The binder covers a short helix and the loop that follows it, along with part of the neighboring strands, on a DUF2007 domain-containing protein from Bacteroidota. This surface combines a loop tryptophan and other nonpolar side chains with several charged residues.

The target sequence is: MAADELIHIYSGSFLNAQFVANVLDENNIKCMVKDDYQNSIIAGWVSPGSENSVRVFVAKKDVEAAKEVIKNARD

The starting design, an antibody Fv, is: VH: EVQLVQSGAEVKKPGSSVKVSCKASGYTDNDYPMHWVRQAPGQSLEWIGYIDAAEGKTDYNQKFKNRATLTVDNPTNTAYMELSSLRSEDTAFYYCVNVYDAHDYWGQGTLVTVSS VL: DIQLTQSPSTLSASVGDRVTITCRASESVIDRGYNLLTWFQQKPGKAPKLLMYAATNLHSGVPSRFSGSGSGTEFTLTISSLQPDDFATYYCQQSRSNPISFGQGTKVEVK

Predicted structure:
Amino acid sequence: MAADELIHIYSGSFLNAQFVANVLDENNIKCMVKDDYQNSIIAGWVSPGSENSVRVFVAKKDVEAAKEVIKNARD
Amino acid sequence: EVQLVQSGAEVKKPGSSVKVSCKASGYTDNDYPMHWVRQAPGQSLEWIGYIDAAEGKTDYNQKFKNRATLTVDNPTNTAYMELSSLRSEDTAFYYCVNVYDAHDYWGQGTLVTVSS
Amino acid sequence: DIQLTQSPSTLSASVGDRVTITCRASESVIDRGYNLLTWFQQKPGKAPKLLMYAATNLHSGVPSRFSGSGSGTEFTLTISSLQPDDFATYYCQQSRSNPISFGQGTKVEVK
């Protein structure tokens, strides 16, 4: 992967984030999905009372396209 | 590579405040939690709290809730820990710890000495 | 608040020894099926280094001579054959509940 800057564009439940990732893939927008809880366990620092948030990232060049695609899919 | 660089050592009088900075580099946003801990010389670690700017959350160890303030300045990618009403018991190394991509990244530590 | 008590507080050992450190939690550290119990190694003048996460898992780059066991409230860190680099202070940490807390430490020193 090139040294593209990854930008956080969505946070939500596992199911909602998976929906978002699928929509981005259907529109040929590459994304990265990160599970905050699992990553925090591996890092040894869970935030007490944290939500089970999943974050979706895209390359900086794709941010506006990704936001539009997500908005259209949820309407 | 993620690096956390903290502000330099401070000598403070009882009753004053200290603000320790922690500048992050190697990533471009403040979406990841920053924890603050301290360690008095020769002693164990004590958790102060965390800030997660992306979630708009702060949470504090109740021991520090009325004296500690955690903030982030997004433009400079810098986190701050301010501790007020200092006492000699607050003499410690203060560390920022960033939880990023399944790793914990530590600042180099800031010695705060509180003495008359 | 979850208190963590380590034993022993100080341990004298020689290179090649098997070293065992225990950590007892005042309440269970299990959250959603995971033991939120972490082991750190700290050398003088340095920040702690993450060794083990979720009680039993080696973190990236940690030598396989380190192992962890236990669940709920009782945990053990084992060094199978102590190396010169392993003389340090070891801390257990829980992040299940606010406040995140640490054991008082176990100093492993040269016999």

Numbering runs sequentially along each chain rather than following an antibody scheme. None of these binders was made or tested, so all structures and binding effects are predictions. Each variant is built on, and compared with, the best design so far.

In the starting design, heavy-chain Asp29 grazes target Leu6 and His8, light-chain Asp31 hydrogen-bonds to target Tyr37, and light-chain Tyr53 rests against target Ile41 and Ile42. True or false: heavy-chain Asp29→Gln with light-chain Asp31→Asn and Tyr53→Leu would favor binding?

False; predicted binding is far worse, and the edits are dropped. The variant cannot be placed reliably on the target, so no contacts explain the loss.

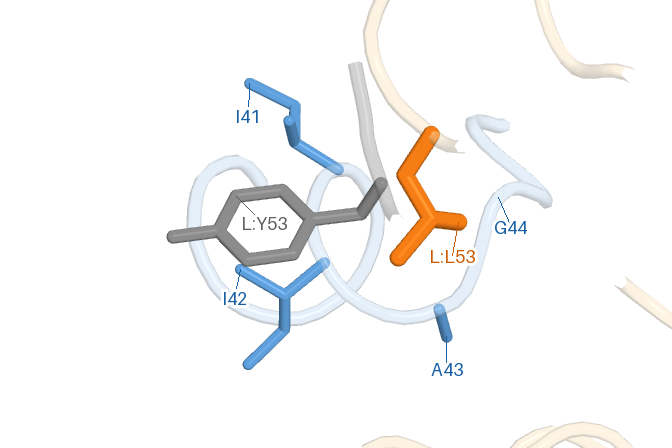
Light-chain Tyr53→Leu beside target Ile41, Ile42, Ala43 and Gly44, with the old side chain gray, the new one orange and the target's residues blue. These views use one predicted model apiece and draw its polar contacts as dashes; only those that persist from model to model count as bonds in the text.

Heavy-chain Ala54 only just reaches target Arg55. Does Ala54→Ile favor or disfavor binding?

It is predicted to do neither, and the starting design stays. Isoleucine meets target His8, and heavy-chain Asp29 and Asp31 gain salt bridges to target Lys34, so added contacts need not mean a better design.

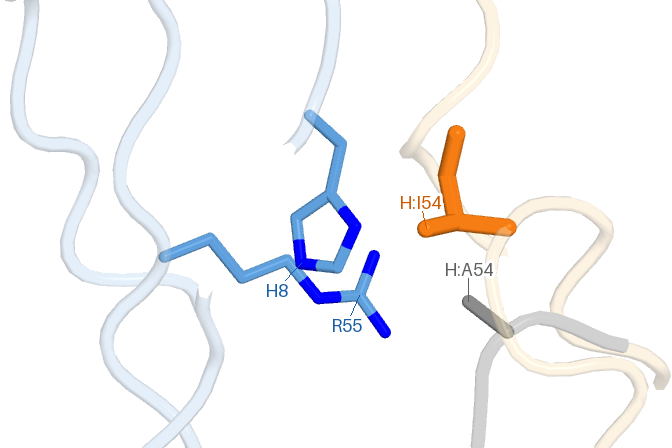
Heavy-chain Ala54→Ile with target His8 and Arg55.

Heavy-chain Pro33 and Ala54 skim target Ser47 and Arg55 respectively, while light-chain Gln93 hydrogen-bonds to the backbone of target Gly44. Would heavy-chain Pro33→Phe and Ala54→Ile with light-chain Gln93→His hurt binding?

No, they are predicted to help, making this the best design so far. Phe33 lies against target Asp36 and Ser47, and Ile54 against target His8, Arg55 and Phe57. His93 keeps the backbone bond and adds contact with target Trp45. Fuller packing is a plausible reason, and since Ala54→Ile alone is neutral, the gain probably needs at least one of the other edits.

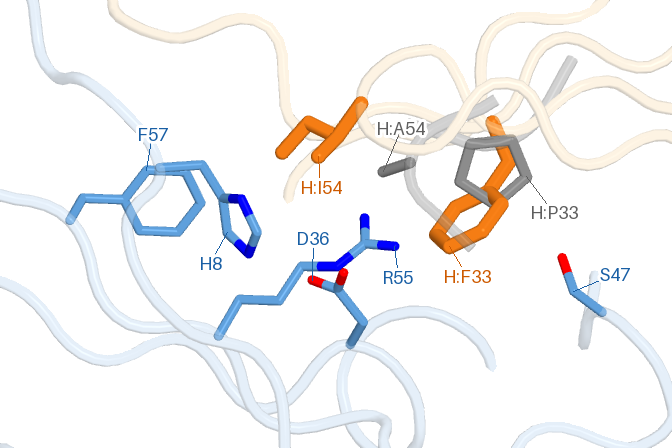
Heavy-chain Ala54→Ile and Pro33→Phe with target His8, Asp36, Ser47, Arg55 and Phe57.

Heavy-chain Val97 and light-chain His93 touch target Trp45, the histidine also bonds to target Gly44, and heavy-chain Asp101 forms a salt bridge with target Lys34. Could heavy-chain Val97→Thr and Asp101→Lys with light-chain His93→Ile cost the binder some grip?

Yes, the modeled grip loosens greatly, and the variant is discarded. Thr97 still touches the tryptophan, but Lys101 and Ile93 find no lasting partner. Reversing a charge near target Lys34 and disturbing the tryptophan's pocket may both contribute.

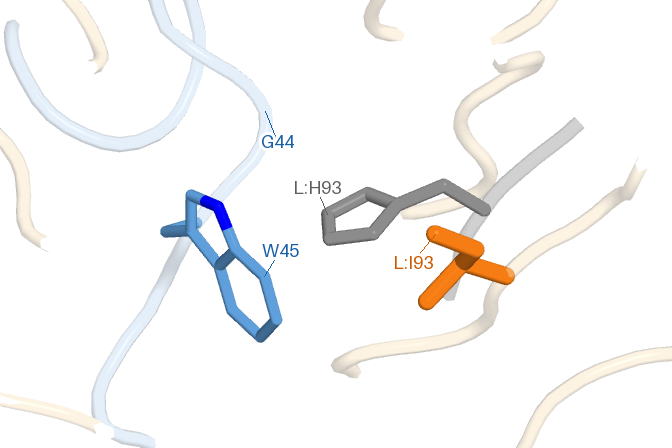
Light-chain His93→Ile with target Gly44 and Trp45.

Heavy-chain Asp104 touches and hydrogen-bonds to target Trp45. True or false: Asp104→Asn would favor binding?

True; predicted binding improves, and the edit is kept. Asn104 bonds to the backbone of target Ala43, while heavy-chain His35 gains hydrogen bonds to target Trp45 and Ser47. Unlike a carboxylate, an amide can donate a hydrogen bond and is easier to bury, which may outweigh the light-chain contacts lost at target Ile42 and Ala43.

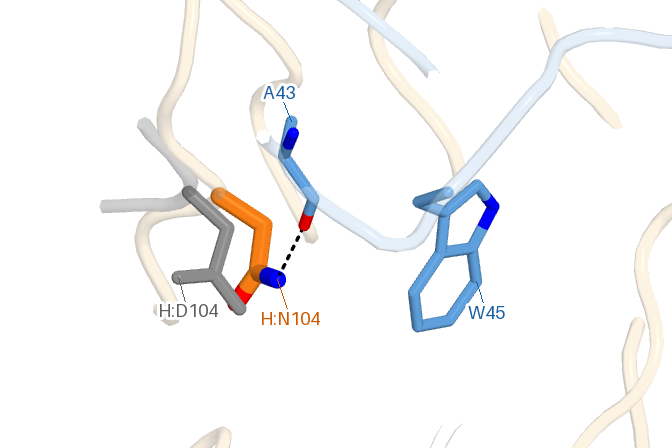
Heavy-chain Asp104→Asn with target Ala43 and Trp45.

Heavy-chain Val99 sits against target Trp45. How does Val99→Ile bear on binding?

It has no real predicted effect and is not adopted. The longer side chain also reaches target Ser40, but heavy-chain Glu55 loses its salt bridge to target Arg55, perhaps offsetting that gain.

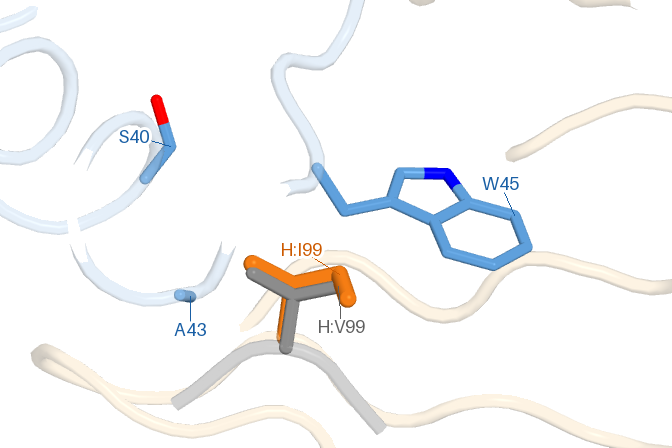
Heavy-chain Val99→Ile with target Ser40, Ala43 and Trp45.

Light-chain Ser95 contacts target Trp45 and Val46, hydrogen-bonding to the valine's backbone. Would Ser95→Gly hurt how the binder sticks?

Yes, it is predicted to hurt, so serine stays. Glycine merely brushes target Val46 and Pro48, and heavy-chain His35 loses its hydrogen bonds to the target. The serine hydroxyl probably helps hold the target loop in position.

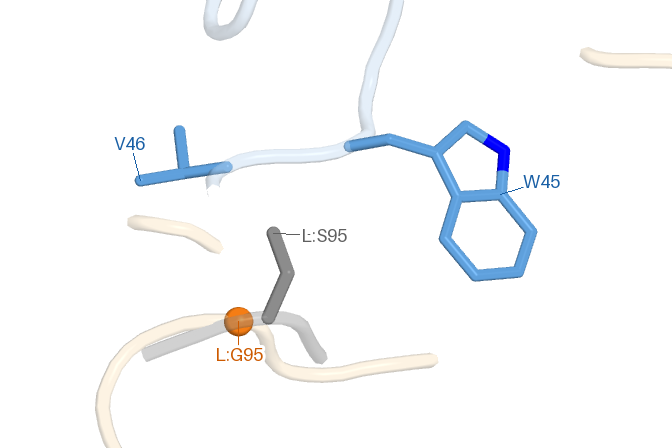
Light-chain Ser95→Gly with target Trp45 and Val46.

Heavy-chain Val99 contacts target Trp45, heavy-chain Tyr100 grazes target Lys34, and light-chain Thr56 has no stable contact with the target. Could heavy-chain Val99→Ile and Tyr100→Lys with light-chain Thr56→Ser weaken the grip?

No, the computed grip stays about as before, and the variant is set aside. Ile99 adds target Ser40, Ser56 remains unengaged, and Lys100 brings a positive charge near target Lys34. Any repulsion seems small or compensated.

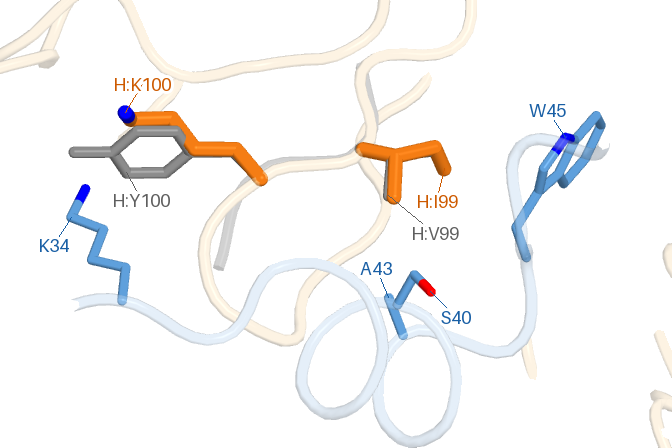
Heavy-chain Val99→Ile and Tyr100→Lys with target Lys34, Ser40, Ala43 and Trp45.

Heavy-chain Tyr50 covers target Ser47 and Pro48 and bonds to the proline's backbone. Heavy-chain Val97 touches target Trp45, and light-chain Asp31 bonds to target Tyr37. True or false: heavy-chain Tyr50→Leu and Val97→Thr with light-chain Asp31→Tyr would favor binding?

False; they are expected to disfavor it and are dropped. Tyr31 gains bonds to the backbone of target Gly49 and Ser50, but Leu50 loses target Pro48, and Thr97 puts a polar group beside the tryptophan. The heavy-chain edits may cost more than the new tyrosine supplies.

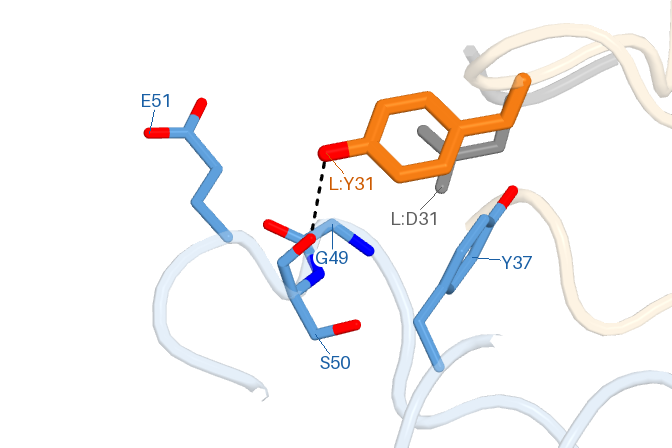
Light-chain Asp31→Tyr with target Tyr37, Gly49, Ser50 and Glu51.

Heavy-chain Asp31 forms salt bridges with target Lys34 and Arg55, close to target Asp36 and Phe57. Heavy-chain Asp101 also pairs with that lysine, and light-chain Ser97 skims target Pro48. Do heavy-chain Asp31→Ser and Asp101→Thr with light-chain Ser97→Asp favor or disfavor binding?

They disfavor it in the prediction and are not kept. Ser31 retains target Phe57, Thr101 hydrogen-bonds to target Lys34, and Asp97 stays marginal. Losing salt bridges to this basic patch is the likeliest cause.

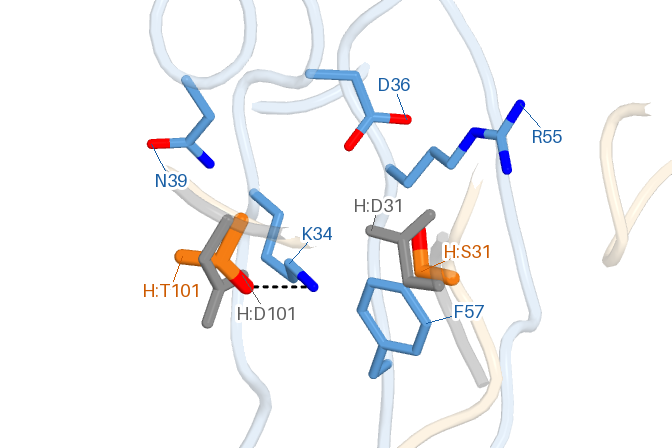
Heavy-chain Asp31→Ser and Asp101→Thr with target Lys34, Asp36, Asn39, Arg55 and Phe57.

Heavy-chain Phe33 rests on target Asp36, Ser47 and Ser50, heavy-chain Asn104 bonds to target Ala43, and light-chain Thr56 lacks a steady partner. Would heavy-chain Phe33→Tyr and Asn104→Asp with light-chain Thr56→Ser hurt binding?

Yes, they are predicted to hurt, and none is retained. Tyr33 gains hydrogen bonds to target Asp36 and Arg55, while Asp104 replaces heavy-chain His35 in bonding to target Trp45. Undoing the helpful Asp104→Asn edit could explain the decline, leaving the tyrosine's own effect uncertain.

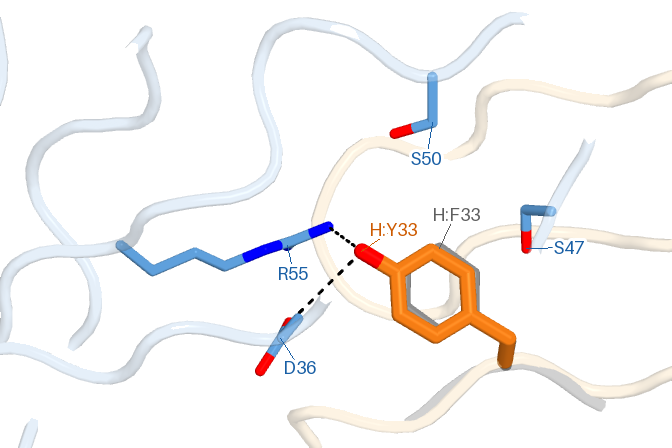
Heavy-chain Phe33→Tyr with target Asp36, Ser47, Ser50 and Arg55.

Heavy-chain His35 both touches and hydrogen-bonds to target Trp45 and Ser47. Could His35→Phe cost the binder some grip?

Yes, the predicted grip loosens, so histidine stays. Phenylalanine touches the same residues but cannot make those bonds, and heavy-chain Asn104 loses its bond to target Ala43. This site appears to need a ring's polar atoms as well as its shape.

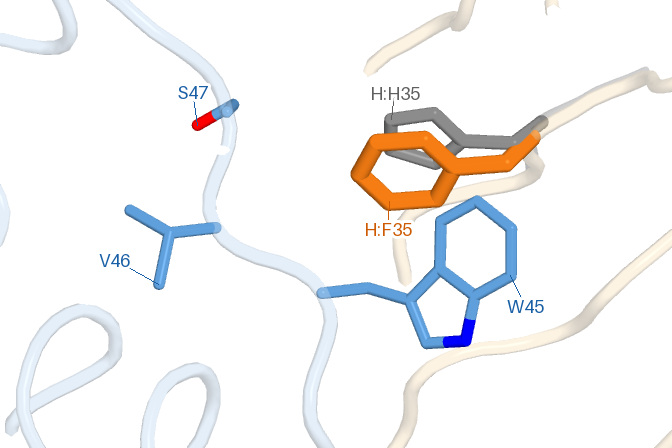
Heavy-chain His35→Phe with target Trp45, Val46 and Ser47.

Heavy-chain Met34 makes no sustained target contact, heavy-chain Val99 touches target Trp45, and light-chain Asp31 bonds to target Tyr37. True or false: heavy-chain Met34→Ser and Val99→Ile with light-chain Asp31→Gln would favor binding?

True; computed binding improves, and all three edits carry forward. Gln31 touches and hydrogen-bonds to target Tyr37 and Glu51, and light-chain Arg32 also engages that glutamate. Ile99 adds target Ser40, as it does without benefit on its own. Removing a negative charge near target Glu51 may help, although Ser34, still out of contact, could act indirectly.

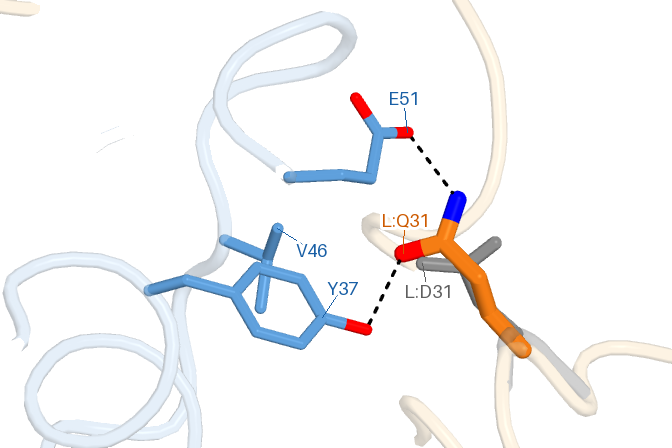
Light-chain Asp31→Gln with target Tyr37, Val46 and Glu51.

Light-chain Gln31 bonds to target Tyr37 and Glu51, light-chain Tyr53 touches target Ile42, and light-chain Ser95 holds target Trp45 and Val46. Do Gln31→Met, Tyr53→Trp and Ser95→Phe together favor or disfavor binding?

They are expected to do neither, and the best design so far stands. Met31 hardly reaches the glutamine's partners, but Trp53 spans target Ile41 and Ile42, and Phe95 covers target Gly44, Trp45 and Val46. Extra packing may make up for lost hydrogen bonds.

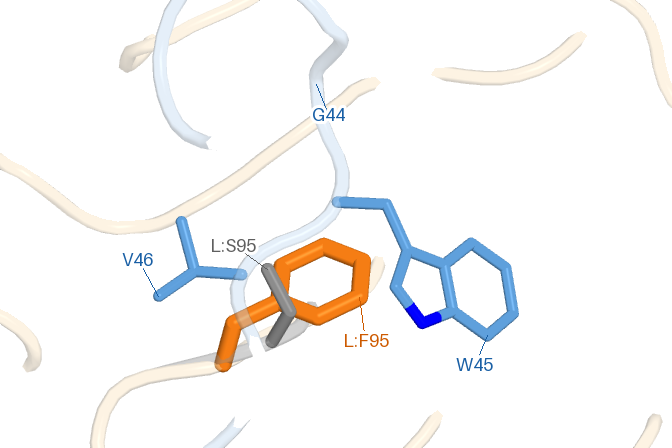
Light-chain Ser95→Phe with target Gly44, Trp45 and Val46.

Heavy-chain Phe33 contacts target Asp36, Ser47 and Ser50, heavy-chain Tyr50 holds target Ser47 and Pro48, and light-chain Arg32 engages target Tyr37, Glu51 and Asn52. Would heavy-chain Phe33→Leu and Tyr50→Trp with light-chain Arg32→Lys hurt binding?

Yes, they are predicted to hurt severely and are discarded. Leu33 only grazes target Ser47, Trp50 keeps its packing without the bond to target Pro48, and Lys32 retains just target Tyr37. These swaps look conservative, but together they probably sacrifice too much fit and hydrogen bonding.

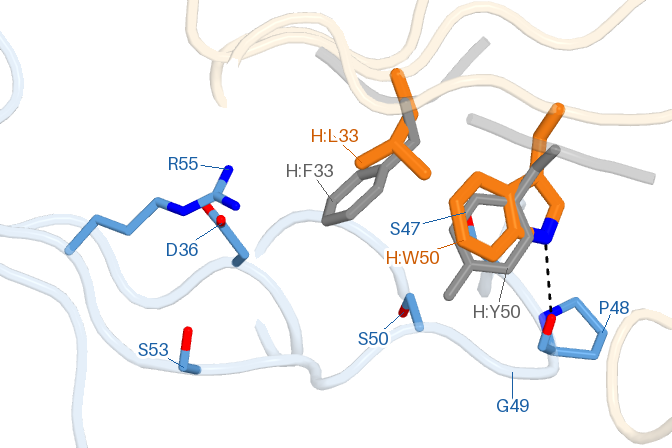
Heavy-chain Tyr50→Trp and Phe33→Leu with target residues including Asp36, Ser47, Pro48 and Ser50.

The best design overall carries heavy-chain Pro33→Phe, Met34→Ser, Ala54→Ile, Val99→Ile and Asp104→Asn, with light-chain Asp31→Gln and Gln93→His. It is predicted to bind far better than the starting design, and its interface is modeled with confidence.

Its sequence is: VH: EVQLVQSGAEVKKPGSSVKVSCKASGYTDNDYFSHWVRQAPGQSLEWIGYIDAIEGKTDYNQKFKNRATLTVDNPTNTAYMELSSLRSEDTAFYYCVNIYDAHNYWGQGTLVTVSS VL: DIQLTQSPSTLSASVGDRVTITCRASESVIQRGYNLLTWFQQKPGKAPKLLMYAATNLHSGVPSRFSGSGSGTEFTLTISSLQPDDFATYYCHQSRSNPISFGQGTKVEVK

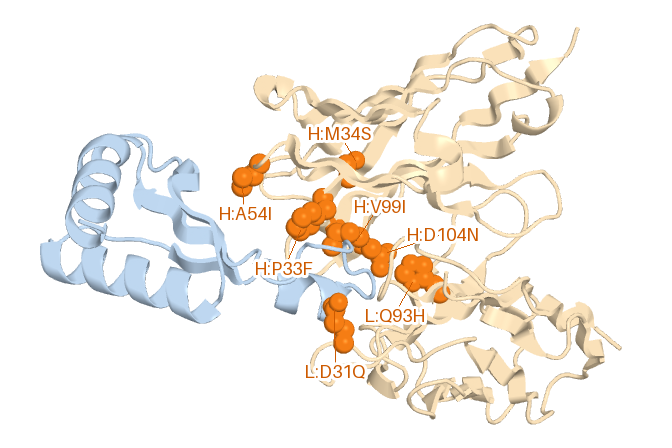
The whole final complex, with the target pale blue, the binder pale orange and side chains that differ from the start as orange spheres.

The predictions favor a largely nonpolar pocket around target Trp45, lined by heavy-chain Val37, Val97, Ile99 and Trp106 and light-chain Phe40, His93, Ile100 and Phe102. Single edits give the clearest support to the polar residues beside it: heavy-chain His35 over phenylalanine, heavy-chain Asn104 over aspartate, and light-chain Ser95 over glycine, though bulk may substitute for that serine's hydrogen bond.

Less certainly, because the edits come in groups, they favor aromatic heavy-chain Phe33 and Tyr50 against the target loop, acidic heavy-chain Asp31 and Asp101 facing the basic patch of target Lys34 and Arg55, and hydrogen-bonding light-chain Gln31 and Arg32 near target Tyr37 and Glu51. They argue against removing those acids, putting threonine at heavy-chain position 97, or trading the loop-facing rings for leucine.